Changing a nanobody against a Uma2 family endonuclease

The target, a Uma2 family endonuclease from Chloroflexota: MTTVSNKLMTAEELLKLPKGDGRRFELIRGVLIEKMPGGDPHSEAVVRTGTVLTVFSDDYDYGDVRSGEPGYRLDRDPDTVRAPDVAWFAPGRLIRGRPGFPELAPDLAVEVKSPGNSWPEVRTKAAMWLNYGSQQVWVADPPTATITIFRLNTAPVTLGEDDILDGGDLLPGFSTPVWRLFRRRR

The starting nanobody, numbered sequentially along its chain: QVQLQESGGGLVQPGGSLRLSCAASGSSRRFEIMGWYRQAPGKQREQVATIDLFGDIDYADSVKGRFTISRDNAKNTVYLQMNSLKPEDTAVYYCNARDKYEEDIEFDSWGQGTQVTVSS

Predicted structure:
């Protein structure tokens, strides 16, 4: 992790940073943090997870899905702006078409674990989303083809590739075998 | 700005009990880890107990079996039930709340402390 300035940056200043070279940034309490690229299995899991959630949201007319941008302003003064790999919002939580960073955490945050991340790091990210108001966090782990579900006041639960990921009360009617998030049917 | 307010300290006889509580104010968000630390005169501050959002608890060896930490995420409050108190437990007890964003990016907030004195 690399900080790039001693002065605290605002979300507005983050929006004005030069773009086009593929580098991605977040703010943690005003400190600019560069995000590292994920790699191929990470990219596949992100797209597949976003796809199953989008199909669900379209079919049930229920909620909105976003990728790892534009980012969400979670706190102010100093500003914290972060994005999960996939975000899902319950109906009415997002106002479509507004410029800038929406000022809320997603109801569901999905993080796809990279080989360079430890489980303590991923657990910390999950806790952070729950702290700012997410109802669940899913952590997908491509090498093991597993999903770990984090909720407040409950030990995390890990589902293997042959288990069914059920949306429960958060995503009523959502159901998928876990393997679908990582690969085609065998 | 987050402010932590401890309560529940006092004077108690050996074998007695006290319940400490600590409420966080100044923010509606929750904290990844909350806990209790203590400092006896002339000694360094030491961890007593911590609890995270998922219910994982870490106790110092010296208090295992005697102290119980709990938290109420809705009230942003952490508690320490202290039973079978010993003179060695005499210290100022400090509440800690920790914001973790990454493993190496964390911010601590501390209370002002509450005195616990165990003496006959």
């Amino acid at each position: 992790m690399t900080t790039v300035s001693n002065k605290l940056m605002t979300a507005e200043e983050l929006l004005k940073l030069p773009k086009g070279d593929g580098r991605r940034f977040e703010l943690i309490r005003g400190v600019l943090i560069e995000k590292m690229p994920g790699g191929d299995p990470h990219s596949e899991a992100v797209v597949r997870t976003g796809t199953v959630l989008t199909v669900f949201s379209d079919d049930y007319d229920y909620g909105d899905v976003r990728s790892g941008e534009p980012g969400y302003r979670l706190d102010r003064d100093p500003d914290t702006v972060r994005a999960p790999d996939v975000a899902w919002f319950a109906p009415g939580r997002l106002i479509r078409g507004r410029p800038g960073f929406p000022e809320l955490a997603p109801d569901l945050a999905v993080e796809v674990k990279s080989p360079g991340n430890s489980w303590p790091e991923v657990r910390t990210k999950a806790a952070m989303w729950l702290n700012y108001g997410s109802q669940q966090v899913w952590v997908a782990d491509p090498p093991t083809a597993t999903i770990t579900i984090f909720r407040l006041n409950t030990a995390p639960v890990t589902l293997g590739e042959d288990d069914i990921l059920d949306g429960g009360d958060l995503l009523p009617g959502f159901s998928t075998p876990v393997w679908r998030l990582f690969r085609r049917r065998r | 700005q987050v402010q932590l307010q401890e309560s529940g300290g006092g004077l108690v006889q050996p074998g007695g009990s006290l319940r400490l509580s600590c409420a966080a104010s100044g923010s509606s968000r929750r904290f990844e880890i909350m806990g209790w630390y203590r400092q006896a005169p002339g000694k360094q501050r030491e961890q007593v107990a911590t609890i995270d959002l998922f219910g994982d608890i870490d106790y110092a060896d010296s208090v295992k079996g005697r102290f119980t930490i709990s938290r109420d995420n809705a009230k942003n409050t952490v508690y320490l039930q202290m039973n079978s108190l010993k003179p060695e437990d005499t210290a100022v007890y400090y509440c800690n709340a920790r914001d973790k964003y990454e493993e190496d990016i964390e911010f601590d907030s501390w209370g002002q402390g509450t005195q616990v004195t165990v003496s006959s």

All structures and outcomes here are computed, and none has been checked by experiment.

1. What does Arg30Tyr do in the binder's CDR1?

Prediction: The mutant scores about level with the starting sequence, which remains the parent. Arg30 hydrogen-bonds to the backbones of target Leu130 and Asn131 and rests against Asn131. Tyrosine loses the Leu130 bond but keeps a backbone bond to Asn131 and reaches target Leu152, so added packing may offset the loss.

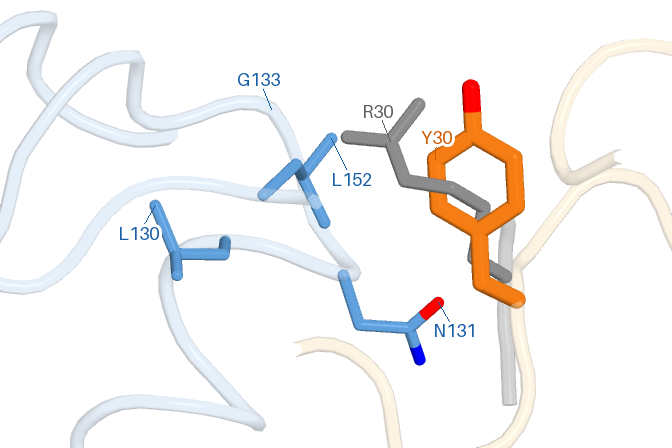
Arg30Tyr near target Leu130, Asn131 and Leu152, with the old side chain gray, the new one orange and target residues blue. Here and below, any dashes link polar atoms that lie close in one sampled model; the description keeps to bonds found in a majority of the models.

2. How does the binder fare with Phe54Gln and Asp56Glu in CDR2, plus Tyr101Leu in CDR3?

Prediction: Computed binding goes down sharply, and no reliable complex emerges. In the parent sequence, Phe54 lies against target Arg123, Ala127, Leu130, Phe150 and Arg151, Asp56 pairs with Arg123, and Tyr101 touches target Ile28, Arg29, Thr80, Met128 and Tyr132. Removing both rings may cost too much nonpolar contact, but no single change can be blamed.

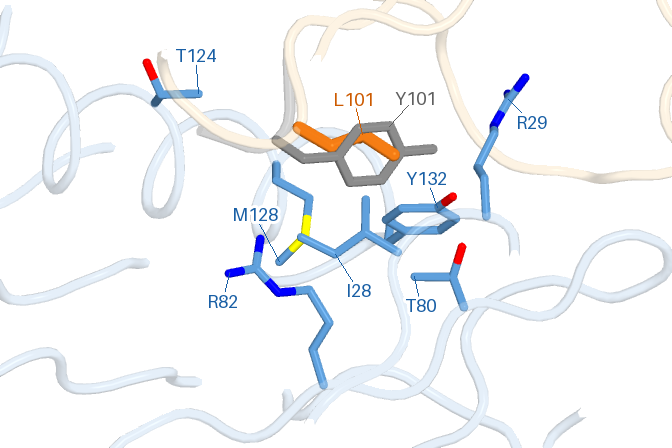
Tyr101Leu with target Ile28, Arg29, Met128 and Tyr132.

3. What happens with Tyr101Arg?

Prediction: This change is predicted to destabilize the complex. Besides its packing, Tyr101 hydrogen-bonds to target Arg29 and Tyr132 and makes a backbone bond with Arg82. Arginine finds no lasting contact, perhaps because a positive charge is unwelcome near those target arginines.

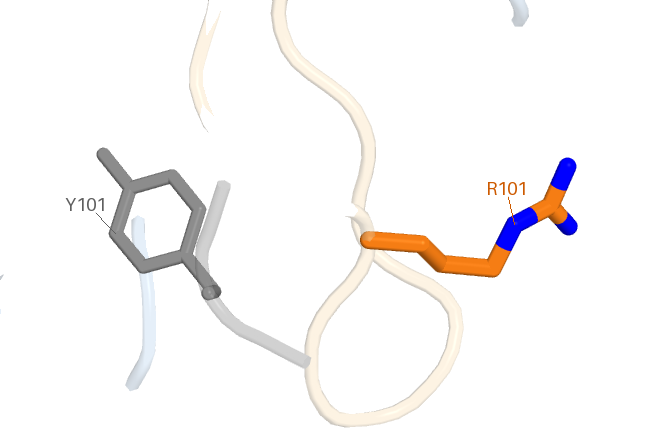
Tyr101Arg, with the old binder laid onto the new pose and no target residue close enough to draw.

4. What comes of reversing a CDR2 charge with Asp56Arg?

Prediction: Computed binding hardly moves, and the parent sequence stays. A salt bridge to target Arg123 gives way to neighboring positive charges, which would normally be unfavorable. Binder Asp52 also pairs with Arg123, which may make the bridge from position 56 dispensable.

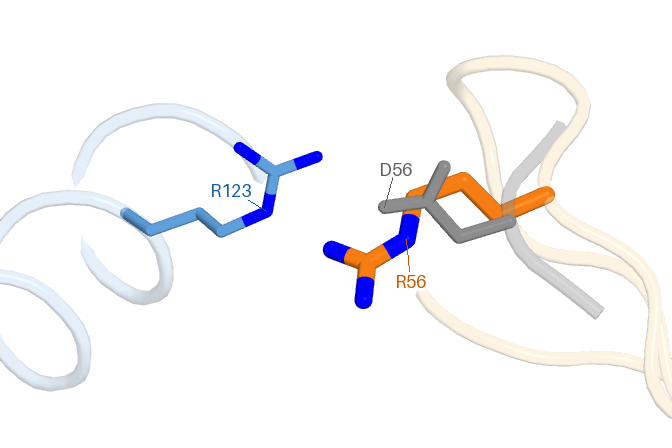
Asp56Arg beside target Arg123.

5. How does Ile105Leu in CDR3 compare?

Prediction: The score barely separates it from the parent sequence, which is retained. Isoleucine contacts target Ile28 and Ile33, both on strands, while leucine keeps only Ile28. This nonpolar patch seems to tolerate either branching pattern.

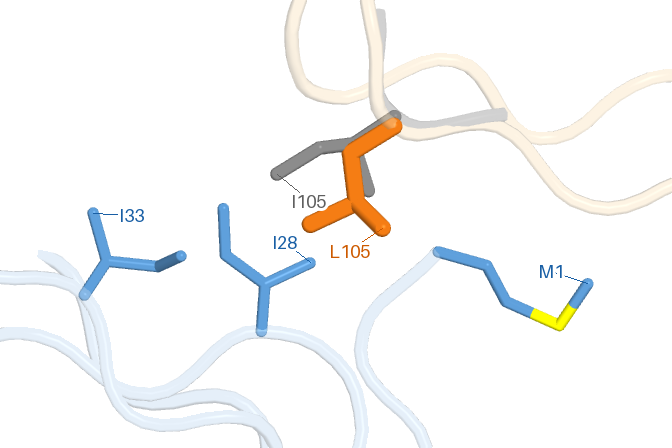
Ile105Leu near target Ile28 and Ile33.

6. What is the effect of Glu102Asp in CDR3?

Prediction: It is expected neither to help nor to hurt, and is not adopted. The shorter acid keeps the salt bridge to target Arg82 and no longer sits close to the like charge of target Glu26. Any relief from that repulsion appears too small to matter.

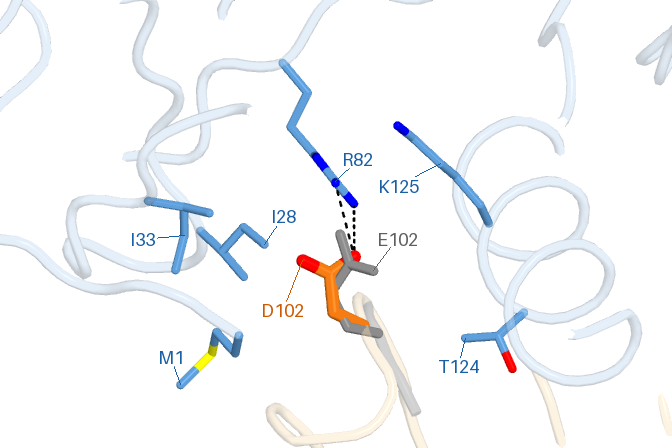
Glu102Asp with target Arg82, Thr124 and Lys125.

7. What follows from removing a hydroxyl with Tyr101Phe?

Prediction: The mutant scores about the same, so Tyr101 stays. Phenylalanine preserves the ring's packing and the backbone bond with target Arg82, while the hydrogen bonds to target Arg29 and Tyr132 disappear. Those bonds apparently add little.

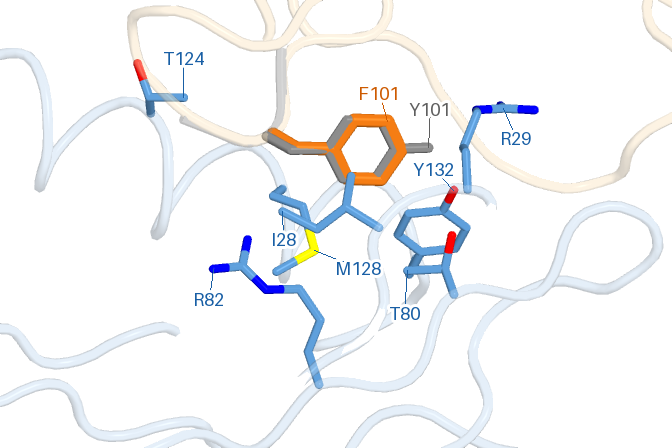
Tyr101Phe among target Ile28, Arg29, Thr80, Met128 and Tyr132.

8. What about Asp58Glu in CDR2?

Prediction: Computed binding is essentially unchanged, as is the parent sequence. Neither acid makes lasting contact with the target, so an extra methylene probably has nothing to act on.

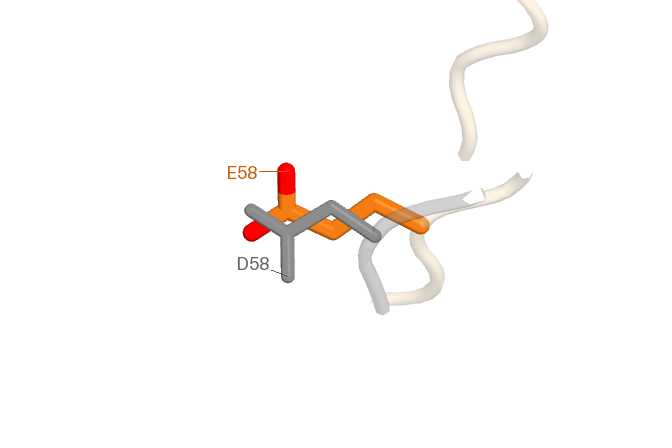
Asp58Glu, with no target residue near enough to draw.

9. How does the complex respond to Phe107Trp in CDR3?

Prediction: The change is predicted to stabilize the complex, and this mutant becomes the parent sequence. Both rings lie against target Arg29, but the broader indole may make a better partner for its guanidinium group. Other CDR3 contacts shift, and could also contribute. Binder Asp99 trades its salt bridge with target Arg29 for a hydrogen bond to Asn131, Glu102 pairs with target Lys125, and Glu103 reaches target Ile33.

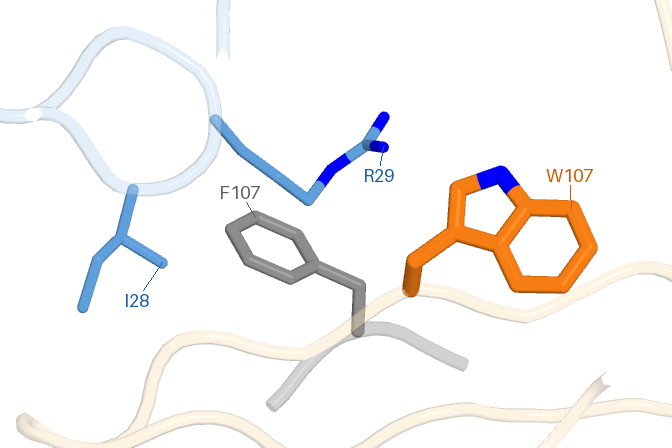
Phe107Trp beside target Ile28 and Arg29.

10. What does adding a hydroxyl with Phe54Tyr do?

Prediction: The mutant scores far below the parent sequence. Tyrosine keeps most of the ring's packing and hydrogen-bonds to the backbone of target Ala127, but loses contact with Arg151. In CDR3, Glu102 lets go of target Lys125 and Glu103 of Ile33. These modest differences do not readily explain so large a drop.

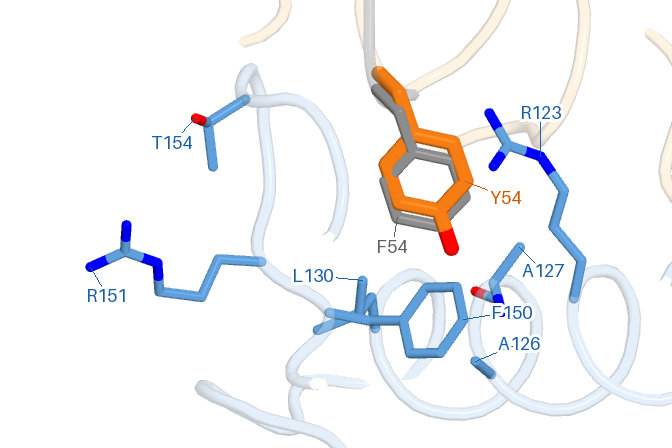
Phe54Tyr with target Arg123, Ala127, Leu130, Phe150 and Arg151.

11. Where does Lys100Tyr in CDR3 leave the design?

Prediction: It is expected to hurt badly. Lysine and tyrosine both only graze target Thr124, so the ring earns little directly. Binder Glu32 gains a hydrogen bond to Thr124, but Arg30 loses its packing against target Asn131 and Asp99 its hydrogen bond there. The ring may act indirectly, by unsettling the loops around Asn131.

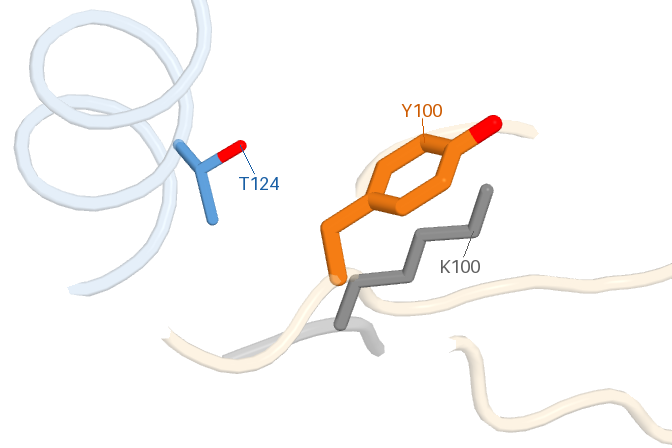
Lys100Tyr near target Thr124.

12. What if Phe54Tyr and Lys100Tyr are combined with Glu103Pro?

Prediction: This mutant is far inferior by the score. Tyr54 leaves target Arg123 and Ala127 and reaches Thr154 and Pro156, while Tyr100 only brushes the target. Position 103 moves from target Ile33 to Pro120, Glu121 and Thr124. The salt bridges from binder Asp52 and Asp56 to Arg123 break, suggesting that CDR2 has slipped, though proline's share in this is unknown.

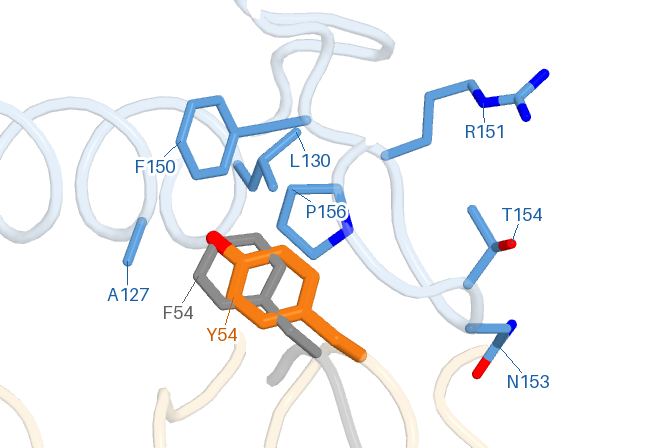
Phe54Tyr with target Leu130, Phe150, Arg151, Thr154 and Pro156.

13. And what if Phe54Tyr is joined by Asp104Gly and Asp108Glu in CDR3?

Prediction: Computed binding goes up, and all three changes enter the parent sequence. Tyr54 packs against target Arg123, Ala127, Leu130 and Phe150, hydrogen-bonds to the backbones of Arg123 and Ala127, and forms a backbone-to-backbone bond with Thr154. Positions 104 and 108 have no lasting target contact before or after. Since Phe54Tyr alone scores far lower, one or both companions must matter. Glycine might let CDR3 settle differently, but their effects are not separated.

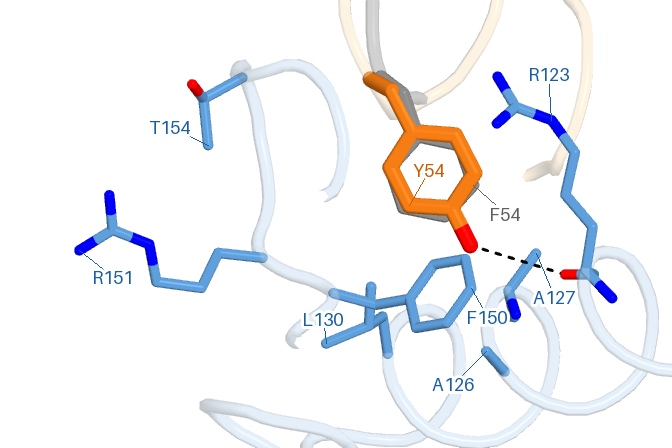
Phe54Tyr with target Arg123, Ala127, Leu130, Phe150 and Thr154.

14. What results from trimming a CDR3 ring with Tyr101Ala?

Prediction: The mutant scores above the parent sequence and replaces it. Alanine gives up packing against target Ile28, Arg29 and Met128 and a hydrogen bond to Tyr132, and only grazes Thr124. Meanwhile, binder Phe31 gains a backbone hydrogen bond with target Asn131, and Glu32 one with Thr124. A small, neutral residue may let CDR1 sit closer without the charge that arginine brings, although alanine and arginine are tried in different parents.

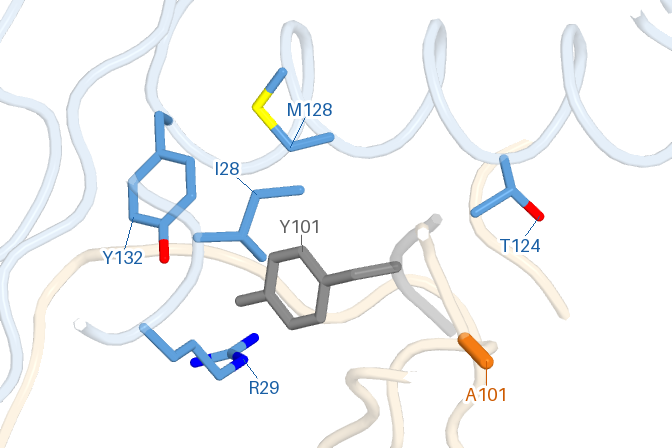
Tyr101Ala with target Ile28, Arg29, Thr124, Met128 and Tyr132.

15. How do Arg30Tyr, Asp99Gln and Glu103Leu fare together?

Prediction: They are predicted to destabilize the complex greatly, and are left behind. Position 30 abandons target Leu130, Asn131 and Leu152 for Tyr132. Gln99 loses the hydrogen bond to Asn131 and the salt bridge to target Arg29, which Asp99 has regained in this parent. Leu103 keeps target Ile33 but not Ile28. Arg30Tyr alone is neutral in the starting sequence, so the lost acids are suspects, but neither is tested alone.

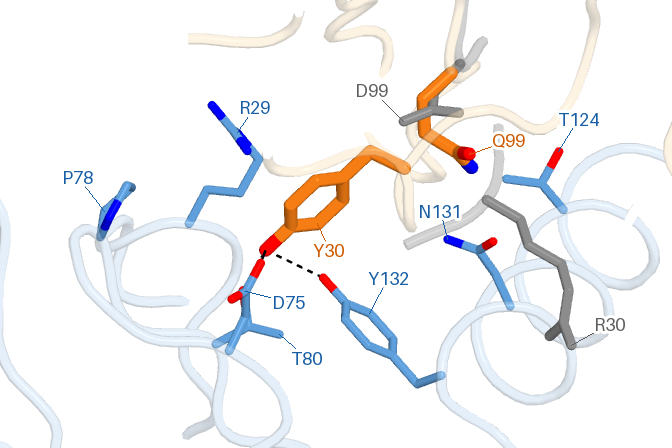
Arg30Tyr and Asp99Gln near target Arg29, Asn131 and Tyr132, with the old binder laid onto the new pose.

16. What do Glu102Ala, Glu103Asn and Trp107Gln do in CDR3?

Prediction: The mutant falls far below the parent sequence by the score, with no trustworthy placement on the target. The changes remove the acid paired with target Arg82, the side chain lying on target Ile28 and Ile33, and the ring against target Arg29. CDR3 plausibly loses too much of its hold, though the individual costs are unknown.

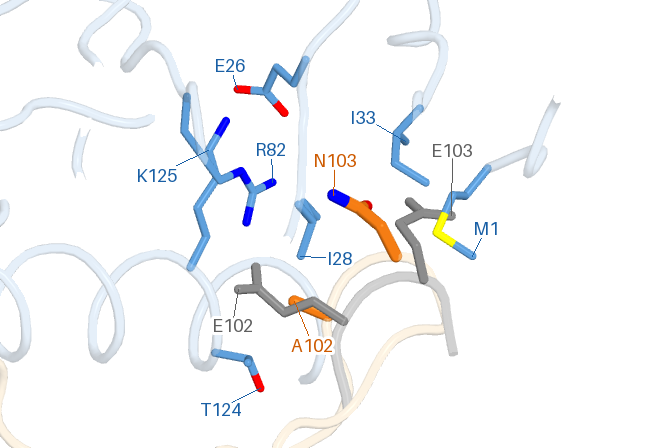
Glu102Ala and Glu103Asn with target Ile28, Ile33, Arg82 and Thr124.

Which design is best overall?

Mutant 14, carrying Phe54Tyr, Tyr101Ala, Asp104Gly, Phe107Trp and Asp108Glu, scores far above the starting nanobody, and its interface is modelled with confidence.

Its sequence: QVQLQESGGGLVQPGGSLRLSCAASGSSRRFEIMGWYRQAPGKQREQVATIDLYGDIDYADSVKGRFTISRDNAKNTVYLQMNSLKPEDTAVYYCNARDKAEEGIEWESWGQGTQVTVSS

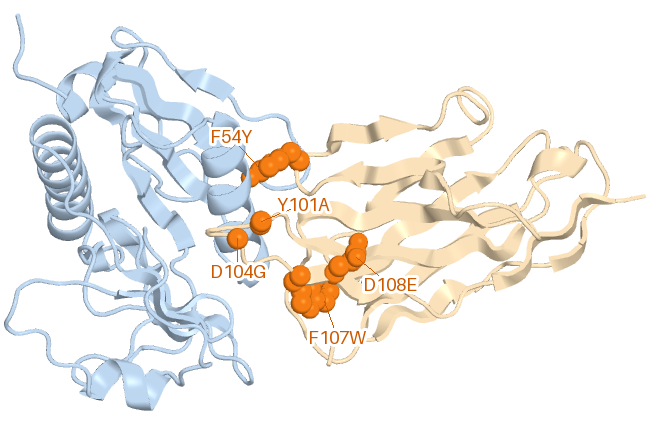
The final complex, with the target pale blue, the binder pale orange and side chains that differ from the start as orange spheres.

What does this target want from a binder?

The predictions favor an aromatic ring at binder position 54, against target Arg123, Ala127, Leu130 and Phe150, with Leu53 packing alongside. Phenylalanine serves, while tyrosine is favored only in company with Gly104 and Glu108. Binder Arg30, Phe31 and Glu32 hold the same target helix through hydrogen bonds to Leu130, Asn131 and Thr124.

In CDR3, the predictions favor tryptophan at 107 against target Arg29, and a branched nonpolar residue at 105 against Ile28. The best design also keeps acids facing target arginines: Asp52 at Arg123, Asp99 at Arg29 and Glu102 at Arg82. The last can be aspartate, and the charge at 56 appears dispensable. Despite the many contacts a ring makes at 101, alanine is preferred there in the later parent.

The predictions argue against arginine at 101, tyrosine at 100, Phe54Tyr by itself, and combinations that strip away several rings or target-facing acids at once.